User: The target is a DUF7352 domain-containing protein from Actinomycetes: MSEIYRYEVPVDDQWHRIELRGEVLHVATRSVNKVELWAVHHADRLALVWDFRVYGTGHPLPADVYHVGTALTGPYVRHLMRRAAS

The starting binder is a nanobody: QVQLVESGGGLVQAGGSLRLSCAASGNTFSDNLAGWYRQTPGSQRELVATILGLTTDYAGNTNYVDSVKGRFTISGDNAKNTVYLQMSSLKPEDTAVYYCNLEVPSEEDYVNYWYWGQGTQVTVSS

In silico complex, binder last:
Amino acid sequence: MSEIYRYEVPVDDQWHRIELRGEVLHVATRSVNKVELWAVHHADRLALVWDFRVYGTGHPLPADVYHVGTALTGPYVRHLMRRAAS
Amino acid sequence: QVQLVESGGGLVQAGGSLRLSCAASGNTFSDNLAGWYRQTPGSQRELVATILGLTTDYAGNTNYVDSVKGRFTISGDNAKNTVYLQMSSLKPEDTAVYYCNLEVPSEEDYVNYWYWGQGTQVTVSS
């Protein structure tokens, strides 16, 4: 039916492709090296393919990116951004 | 303004060892997040190892990608303001340009400064 899946995005200044079948619920970190996101997985929905990338505060953003969530590990602030996969 | 300079790359036979060094100017690795990343042509850059704070060698402050665990060791020397990557049991798959990274969160302007070195080539022959 539906479940909550967890995904990871490394902190490496690059875009990472993830298929989702539902909405993002939360973004957090438990390690300085990666950002985690949880999303609903609806088995009966079509997958949407997104690119995700972690940005730091003050970093320039390209056009057509959208905020997913912001997470902190101490002073290390991680802004998770997404764009439609090409 | 921080500058990172990598050194220690080169050509080595499989099974061999290299030590990469990354020296910082203008800021210190102490209390900051430092790391090594690598990239091959046509692929995305991948994390190799990170270390939080150079004054300690306790295991909770380091992280490694699975493919290098047990073979690579990240460490630092605060007196020299330098972070190292000791690479052992090298495989042809480790051939890449290796980049040093330093992240400095500023409490003054709240910017997360990410500094990257220019890279050093490591080539592992079979």

Where do they meet?

Expert: The site takes in the target's V11 to W15, V32 and N33, V54 to H59, and P75 to R78, spanning loops and strands. The nanobody, numbered sequentially along its chain, approaches with its CDRs and part of its framework. Every structure and binding outcome here is computed, not measured.

User: With the starting design as the incumbent, is V111->R/N112->E predicted to be deleterious to binding?

Expert: No, it is predicted to be advantageous, and becomes the incumbent. In CDR3, R111 keeps valine's packing on target G58 and adds a hydrogen bond to its backbone. E112 retains asparagine's main-chain bonds to target T57 and H59, trading other contacts at G56 and T57 for packing and a hydrogen bond at V77. Either longer side chain could be responsible.

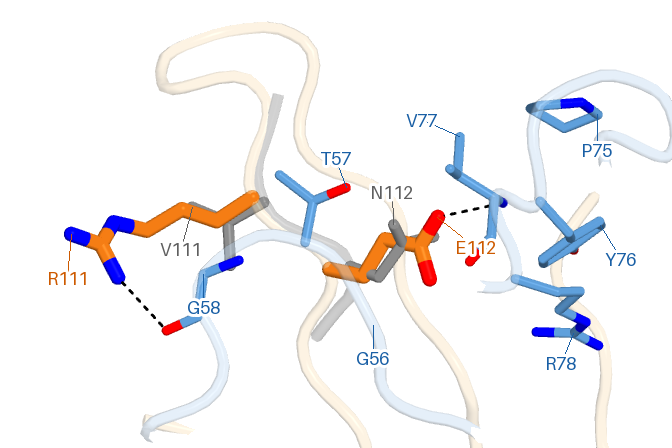
V111->R/N112->E near target G58, T57 and V77, with old side chains gray, new ones orange and target residues blue. These views use one predicted model apiece and draw its polar contacts as dashes; the text goes by what most predictions agree on, which may be fewer bonds.

User: Rate E112->K as positive, negative or null for predicted affinity.

Expert: Strongly negative, most likely. The glutamate's contacts with target T57, H59 and V77 give way to no reliable binding arrangement at all. A positive charge so near target R78 is plausibly repelled.

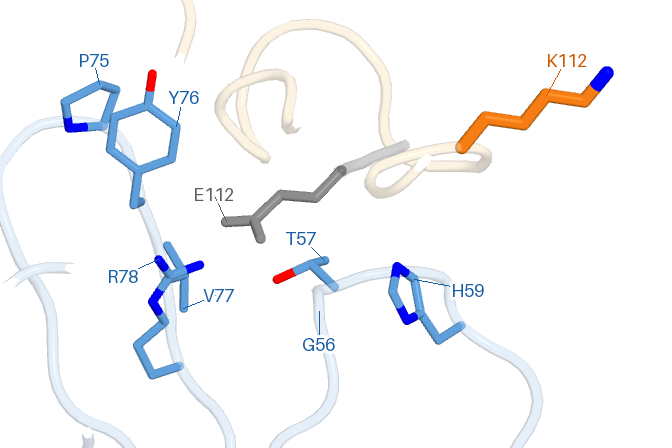
E112->K laid onto the earlier design's pose, near target T57, V77 and R78.

User: Label E103->Q as a predicted gain, loss or neutral change.

Expert: A predicted gain, and the new incumbent. This CDR3 glutamate packs on target Y76 and forms a salt bridge with R78; glutamine instead hydrogen-bonds to R78 and, through its backbone, to Y76. Binder L52 slips off Y76, but E112 now leans on that ring and takes over the salt bridge. Perhaps R78 is better served by one acid and a neutral partner.

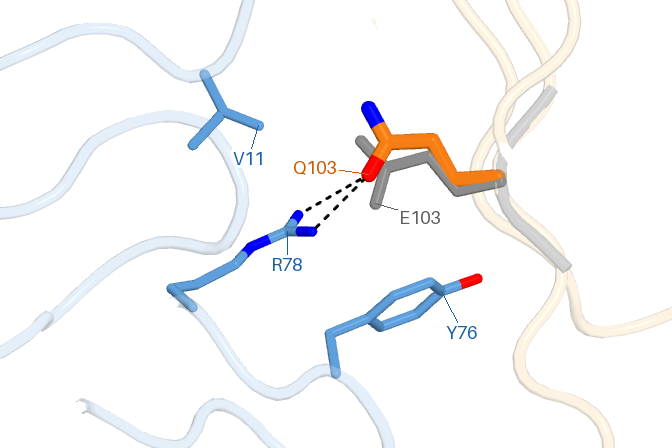
E103->Q beside target Y76 and R78.

User: Is N32->S/L33->T/Y110->F expected to impair binding?

Expert: Yes, predicted binding is impaired. In CDR1, threonine adds a hydrogen bond to target Y76 but surrenders leucine's packing on V32 and Y76. Binder positions 32 and 110 only graze the target before and after, so the lost hydrophobic contact is the likeliest cause, though it is not isolated.

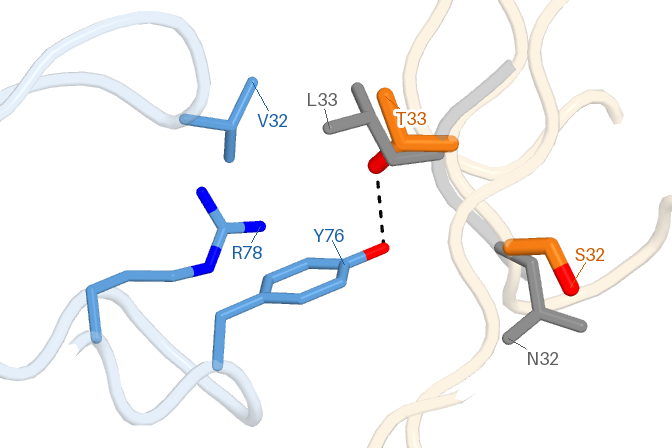
N32->S and L33->T near target V32 and Y76.

User: Is it correct that R111->Y/E112->I outperforms the incumbent in predicted binding?

Expert: Incorrect; it is predicted to underperform badly, and no dependable complex emerges. Isoleucine cannot form glutamate's salt bridge with target R78, and tyrosine removes the arginine that bonds to G58. Their shares of the damage cannot be separated.

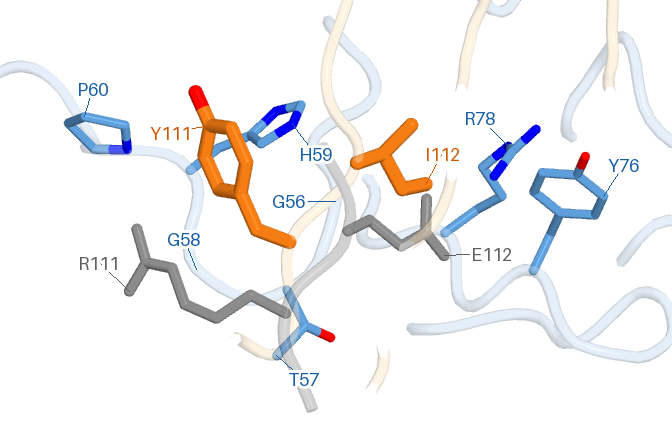
R111->Y/E112->I near target G58, H59 and R78.

User: Is Q103->Y/W114->S deleterious in the predictions?

Expert: Yes, severely, with the binder's placement left uncertain. W114 in CDR3 lies against target V11, D13, V54 to G56 and H59, a broad surface that serine is presumably too small to cover. Tyrosine also replaces the glutamine that bonds to target Y76 and R78.

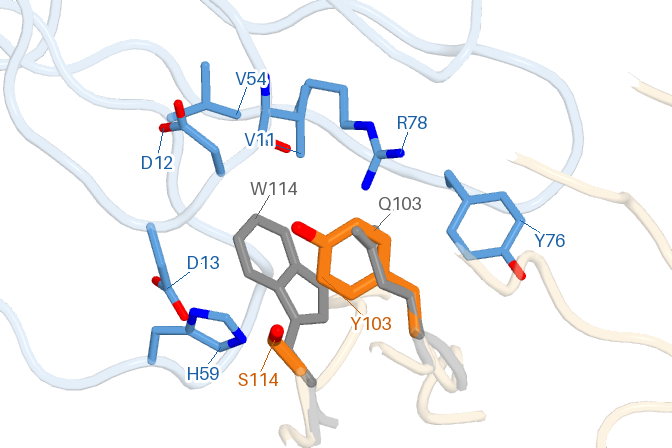
Q103->Y/W114->S laid onto the earlier design's pose, near target V11, V54, Y76 and R78.

User: How does L33->M rate for predicted affinity?

Expert: Negative, most likely. Methionine keeps leucine's contacts with target V32 and Y76 and also reaches N33, while binder W116 loses its packing on target D13. The contacts offer no clear explanation, although compact leucine may simply fit better.

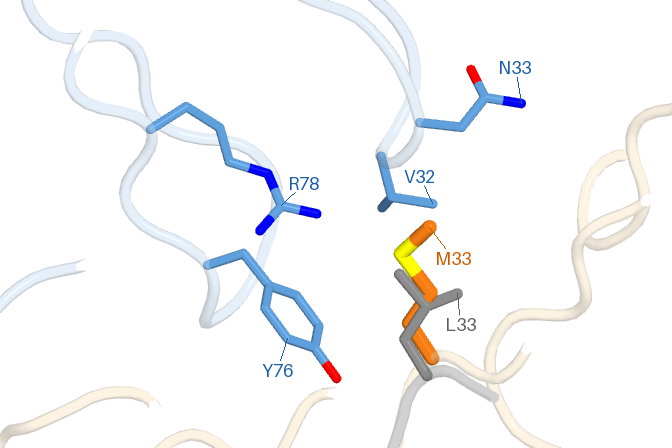
L33->M beside target V32, N33 and Y76.

User: Gain, loss or neutral for L33->F/Y110->K/R111->Q?

Expert: A predicted loss. Phenylalanine also extends to target N33, and binder T50 loses its hold on that residue, which suggests crowding. Q111 still rests on target G58 but lacks arginine's hydrogen bond, while position 110 stays peripheral. More than one replacement may contribute.

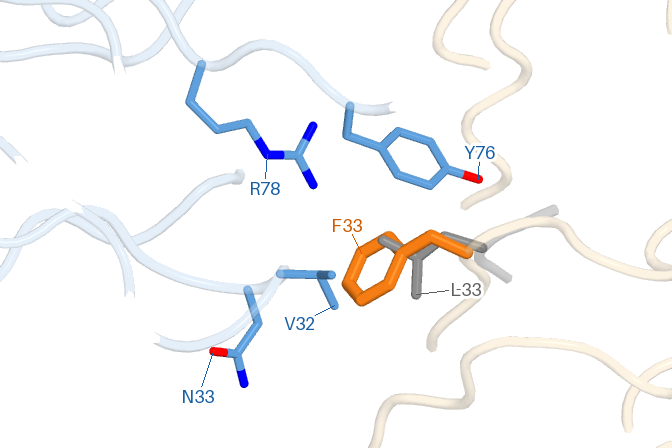
L33->F beside target V32, N33 and Y76.

User: Does L33->P/T50->V/L52->Y impair modelled binding?

Expert: Yes, it is predicted to be heavily impaired. Proline, which has no backbone NH, loses leucine's hydrogen bond to target Y76. In CDR2, valine lacks the hydroxyl for threonine's bond to target N33, and Y52 settles on V32 where leucine skims Y76. Binder Q103 also loses its bond to Y76, so polar anchoring seems to suffer broadly.

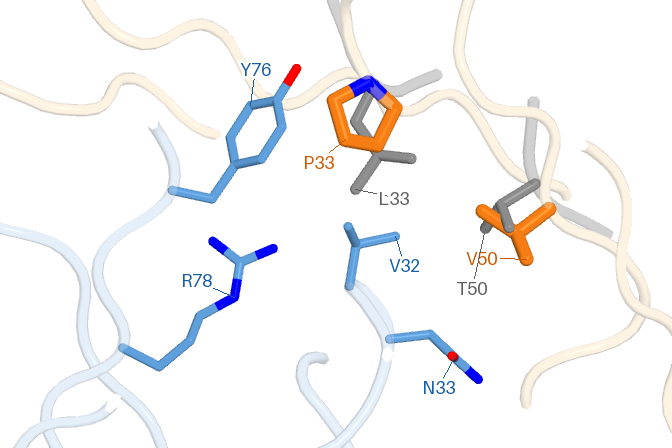
L33->P and T50->V near target V32, N33 and Y76.

User: Would it be correct to expect E112->L to outperform the incumbent?

Expert: Incorrect; its predicted binding is far weaker. Leucine preserves the main-chain bonds to target T57 and H59 and packs against G56, Y76 and R78, but the V77 hydrogen bond and R78 salt bridge disappear. Hydrophobic contact apparently cannot stand in for the carboxylate.

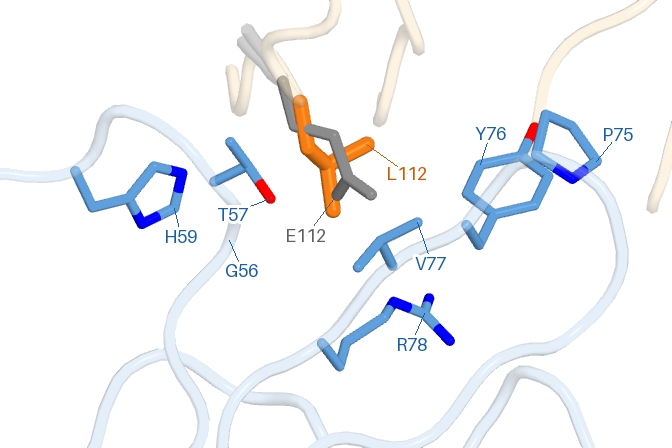
E112->L among target G56, Y76, V77 and R78.

User: Is P105->W predicted to be deleterious?

Expert: No, it is neutral in the predictions, so the incumbent stays. This CDR3 proline rests on target P75 and Y76. Tryptophan keeps P75 and hydrogen-bonds to its backbone but lets go of Y76, seemingly an even trade.

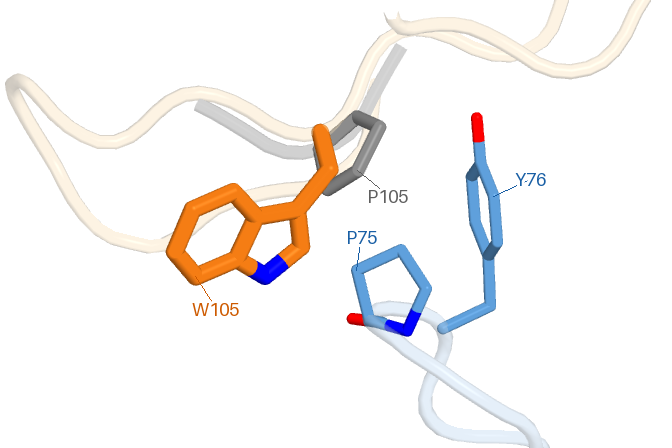
P105->W beside target P75 and Y76.

User: Rate the expected effect of D31->L/E112->W on affinity.

Expert: Very negative, most likely, with no trustworthy bound structure. D31 in CDR1 only brushes target Y76, so suspicion falls on the bulky tryptophan, which replaces the acid paired with target R78.

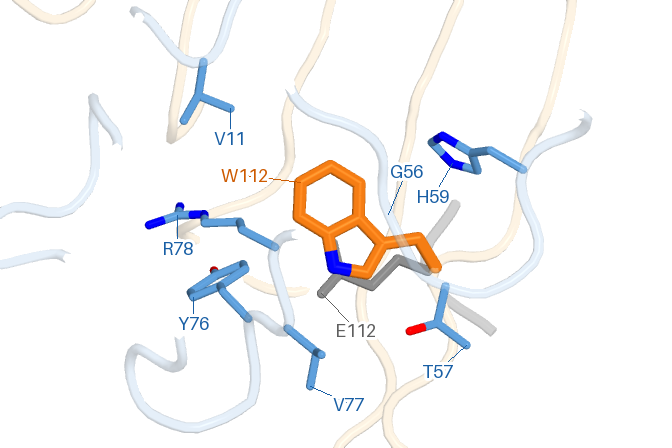
E112->W near target T57, V77 and R78.

User: Which label fits L52->S/E112->I: gain, loss or neutral?

Expert: A large predicted loss, again without a settled pose. L52 has little contact with target Y76 to give up, whereas E112 bonds to both V77 and R78. The outcome resembles that of leucine alone at 112, which points to the isoleucine.

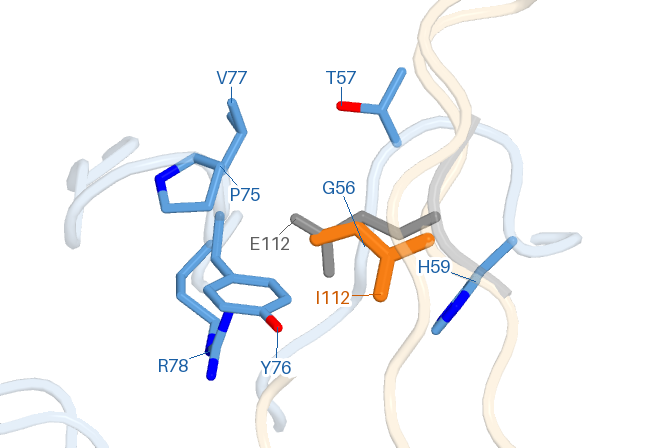
E112->I near target H59, V77 and R78.

User: Is binding expected to be impaired by L52->W/Q103->G/W114->D?

Expert: Yes, greatly; the prediction cannot place the binder with confidence. Aspartate removes the ring covering target V11 and V54 and would put an acid near D13. Glycine removes the side chain that bonds to target R78, and tryptophan adds bulk near Y76. Any of these could matter.

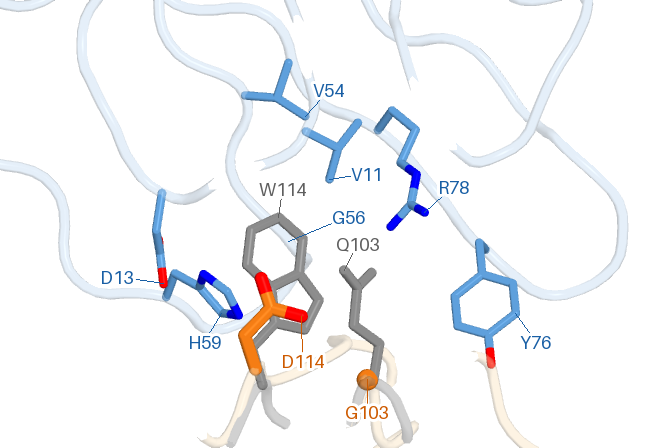
Q103->G and W114->D laid onto the earlier design's pose, near target V11, D13, V54 and R78.

User: Is it correct to say T50->S/R111->T/W114->L beats the incumbent in the predictions?

Expert: Incorrect; it falls far behind in predicted binding. Leucine touches target V11 to D13 but misses tryptophan's contacts with V54 to G56 and H59, suggesting that size matters here. T111 scarcely reaches target G58, S50 keeps its bond to N33 without the packing, and binder E112 loses its salt bridge. The blame cannot be apportioned.

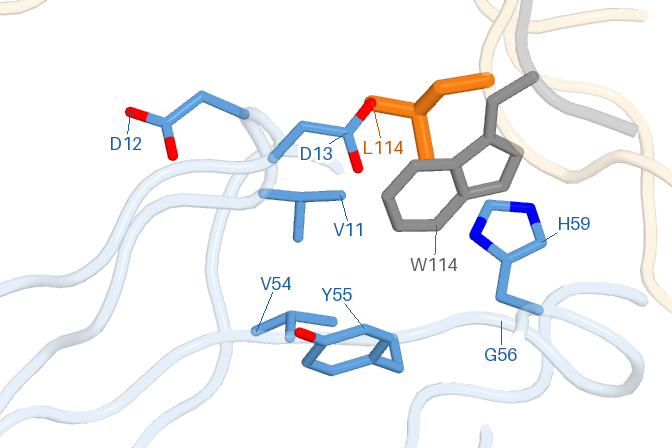
W114->L near target V11, D13, V54 and H59.

User: Is Q103->H deleterious to modelled binding?

Expert: Yes, it is predicted to be deleterious. Histidine still hydrogen-bonds to target R78 and packs on Y76, but the backbone bond to Y76 is gone. The stiffer ring may shift the binder's main chain.

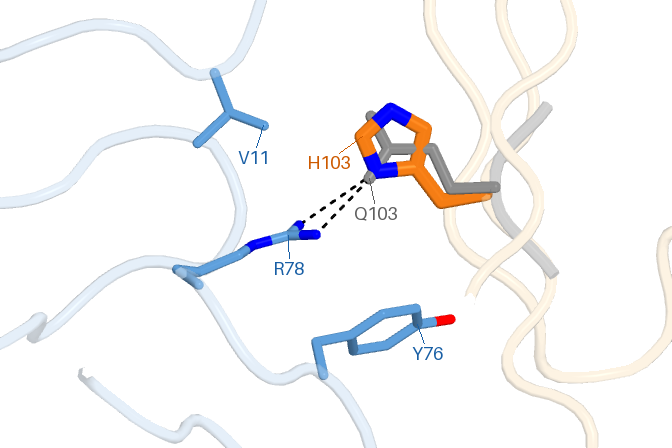
Q103->H beside target Y76 and R78.

User: Is T56->D/E112->N positive, negative or null for predicted affinity?

Expert: Negative, most likely. Binder position 56, in CDR2, makes no lasting contact in either form. Asparagine keeps the hydrogen bonds to target T57, H59 and V77 but loses the R78 salt bridge and the packing on G56 and Y76. Those retained bonds may explain why it suffers less than leucine.

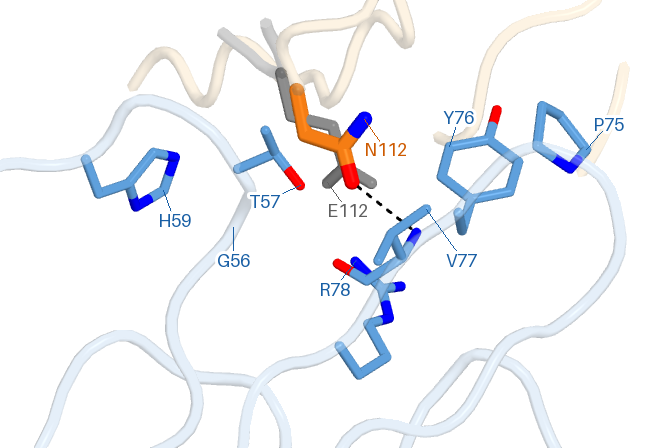
E112->N near target T57, H59, V77 and R78.

User: Label L52->M/P105->I/Y110->G as gain, loss or neutral.

Expert: A predicted gain, and it becomes the incumbent. M52 packs on target P75 and Y76, where leucine hardly reaches, and I105 keeps proline's contacts with both. Position 110 remains at the fringe of target T57, and binder R45 gains a bond to the backbone of target D12. Fuller hydrophobic cover of P75 and Y76 is a plausible reason, but no replacement is isolated.

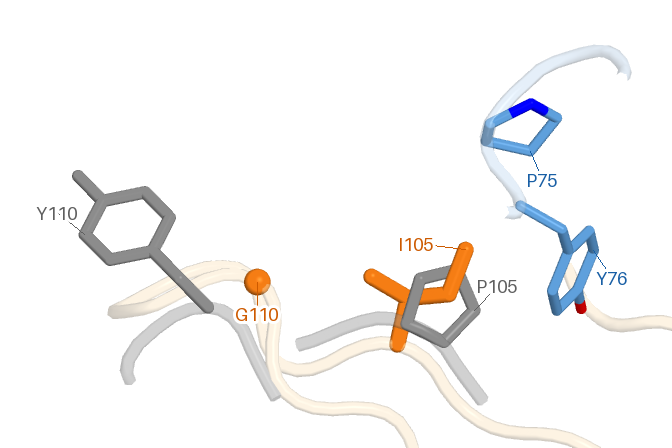
P105->I and Y110->G, with target P75 and Y76.

User: Does E112->Q impair predicted binding?

Expert: Yes, it is predicted to be impaired. Glutamine has nearly the same shape and keeps the contacts with target G56, T57, H59 and V77, but loses the R78 salt bridge, while binder Q103 releases Y76. This is the cleanest sign that the charge itself matters.

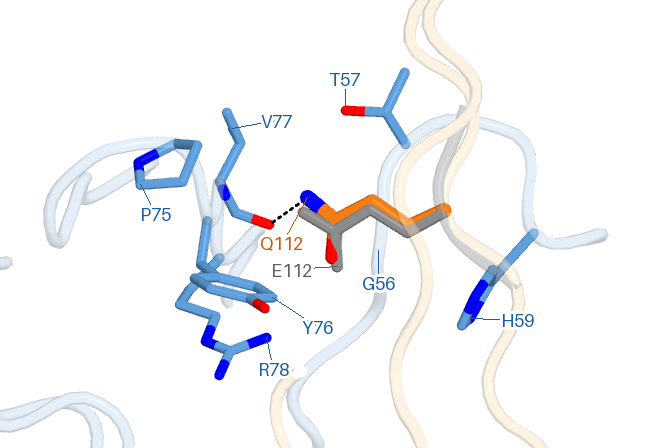
E112->Q near target T57, V77 and R78.

User: Which design is best overall?

Expert: The one carrying L52->M/E103->Q/P105->I/Y110->G/V111->R/N112->E, which has a confidently modelled interface and is predicted to bind far better than the start: QVQLVESGGGLVQAGGSLRLSCAASGNTFSDNLAGWYRQTPGSQRELVATIMGLTTDYAGNTNYVDSVKGRFTISGDNAKNTVYLQMSSLKPEDTAVYYCNLQVISEEDGREYWYWGQGTQVTVSS

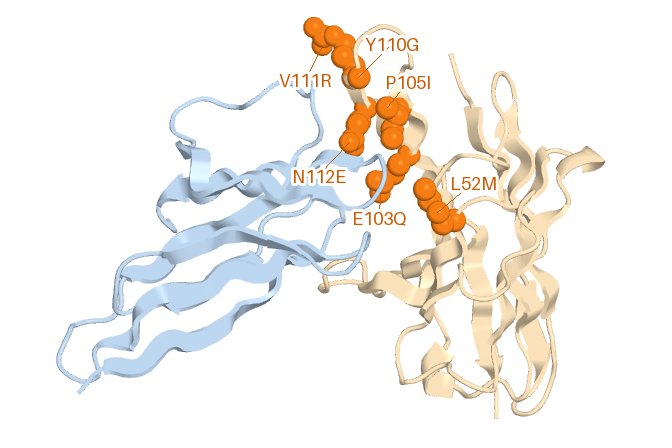
The whole final complex, with the target pale blue, the binder pale orange and side chains that differ from the start as orange spheres.

User: What does this target want from a binder?

Expert: The predictions favor glutamate at binder position 112, pairing with target R78 and bonding to V77, with glutamine at 103 as a neutral partner for Y76 and R78. They favor tryptophan at 114 across the target's V11, V54 and H59 surface, and arginine at 111 reaching G58, although neither is varied alone.

Around target V32, P75 and Y76, they favor moderately sized hydrophobic side chains: leucine at 33, methionine at 52 and isoleucine at 105, a position that also tolerates proline or tryptophan. Binder T50 holds target N33, while framework Y37, Q44, R45 and W116 line target V11 to W15 and go untested.

The predictions argue most strongly against a positive or hydrophobic residue at 112 and against combinations that shrink W114. Neutral amides at 112, histidine at 103 and methionine at 33 carry smaller predicted costs.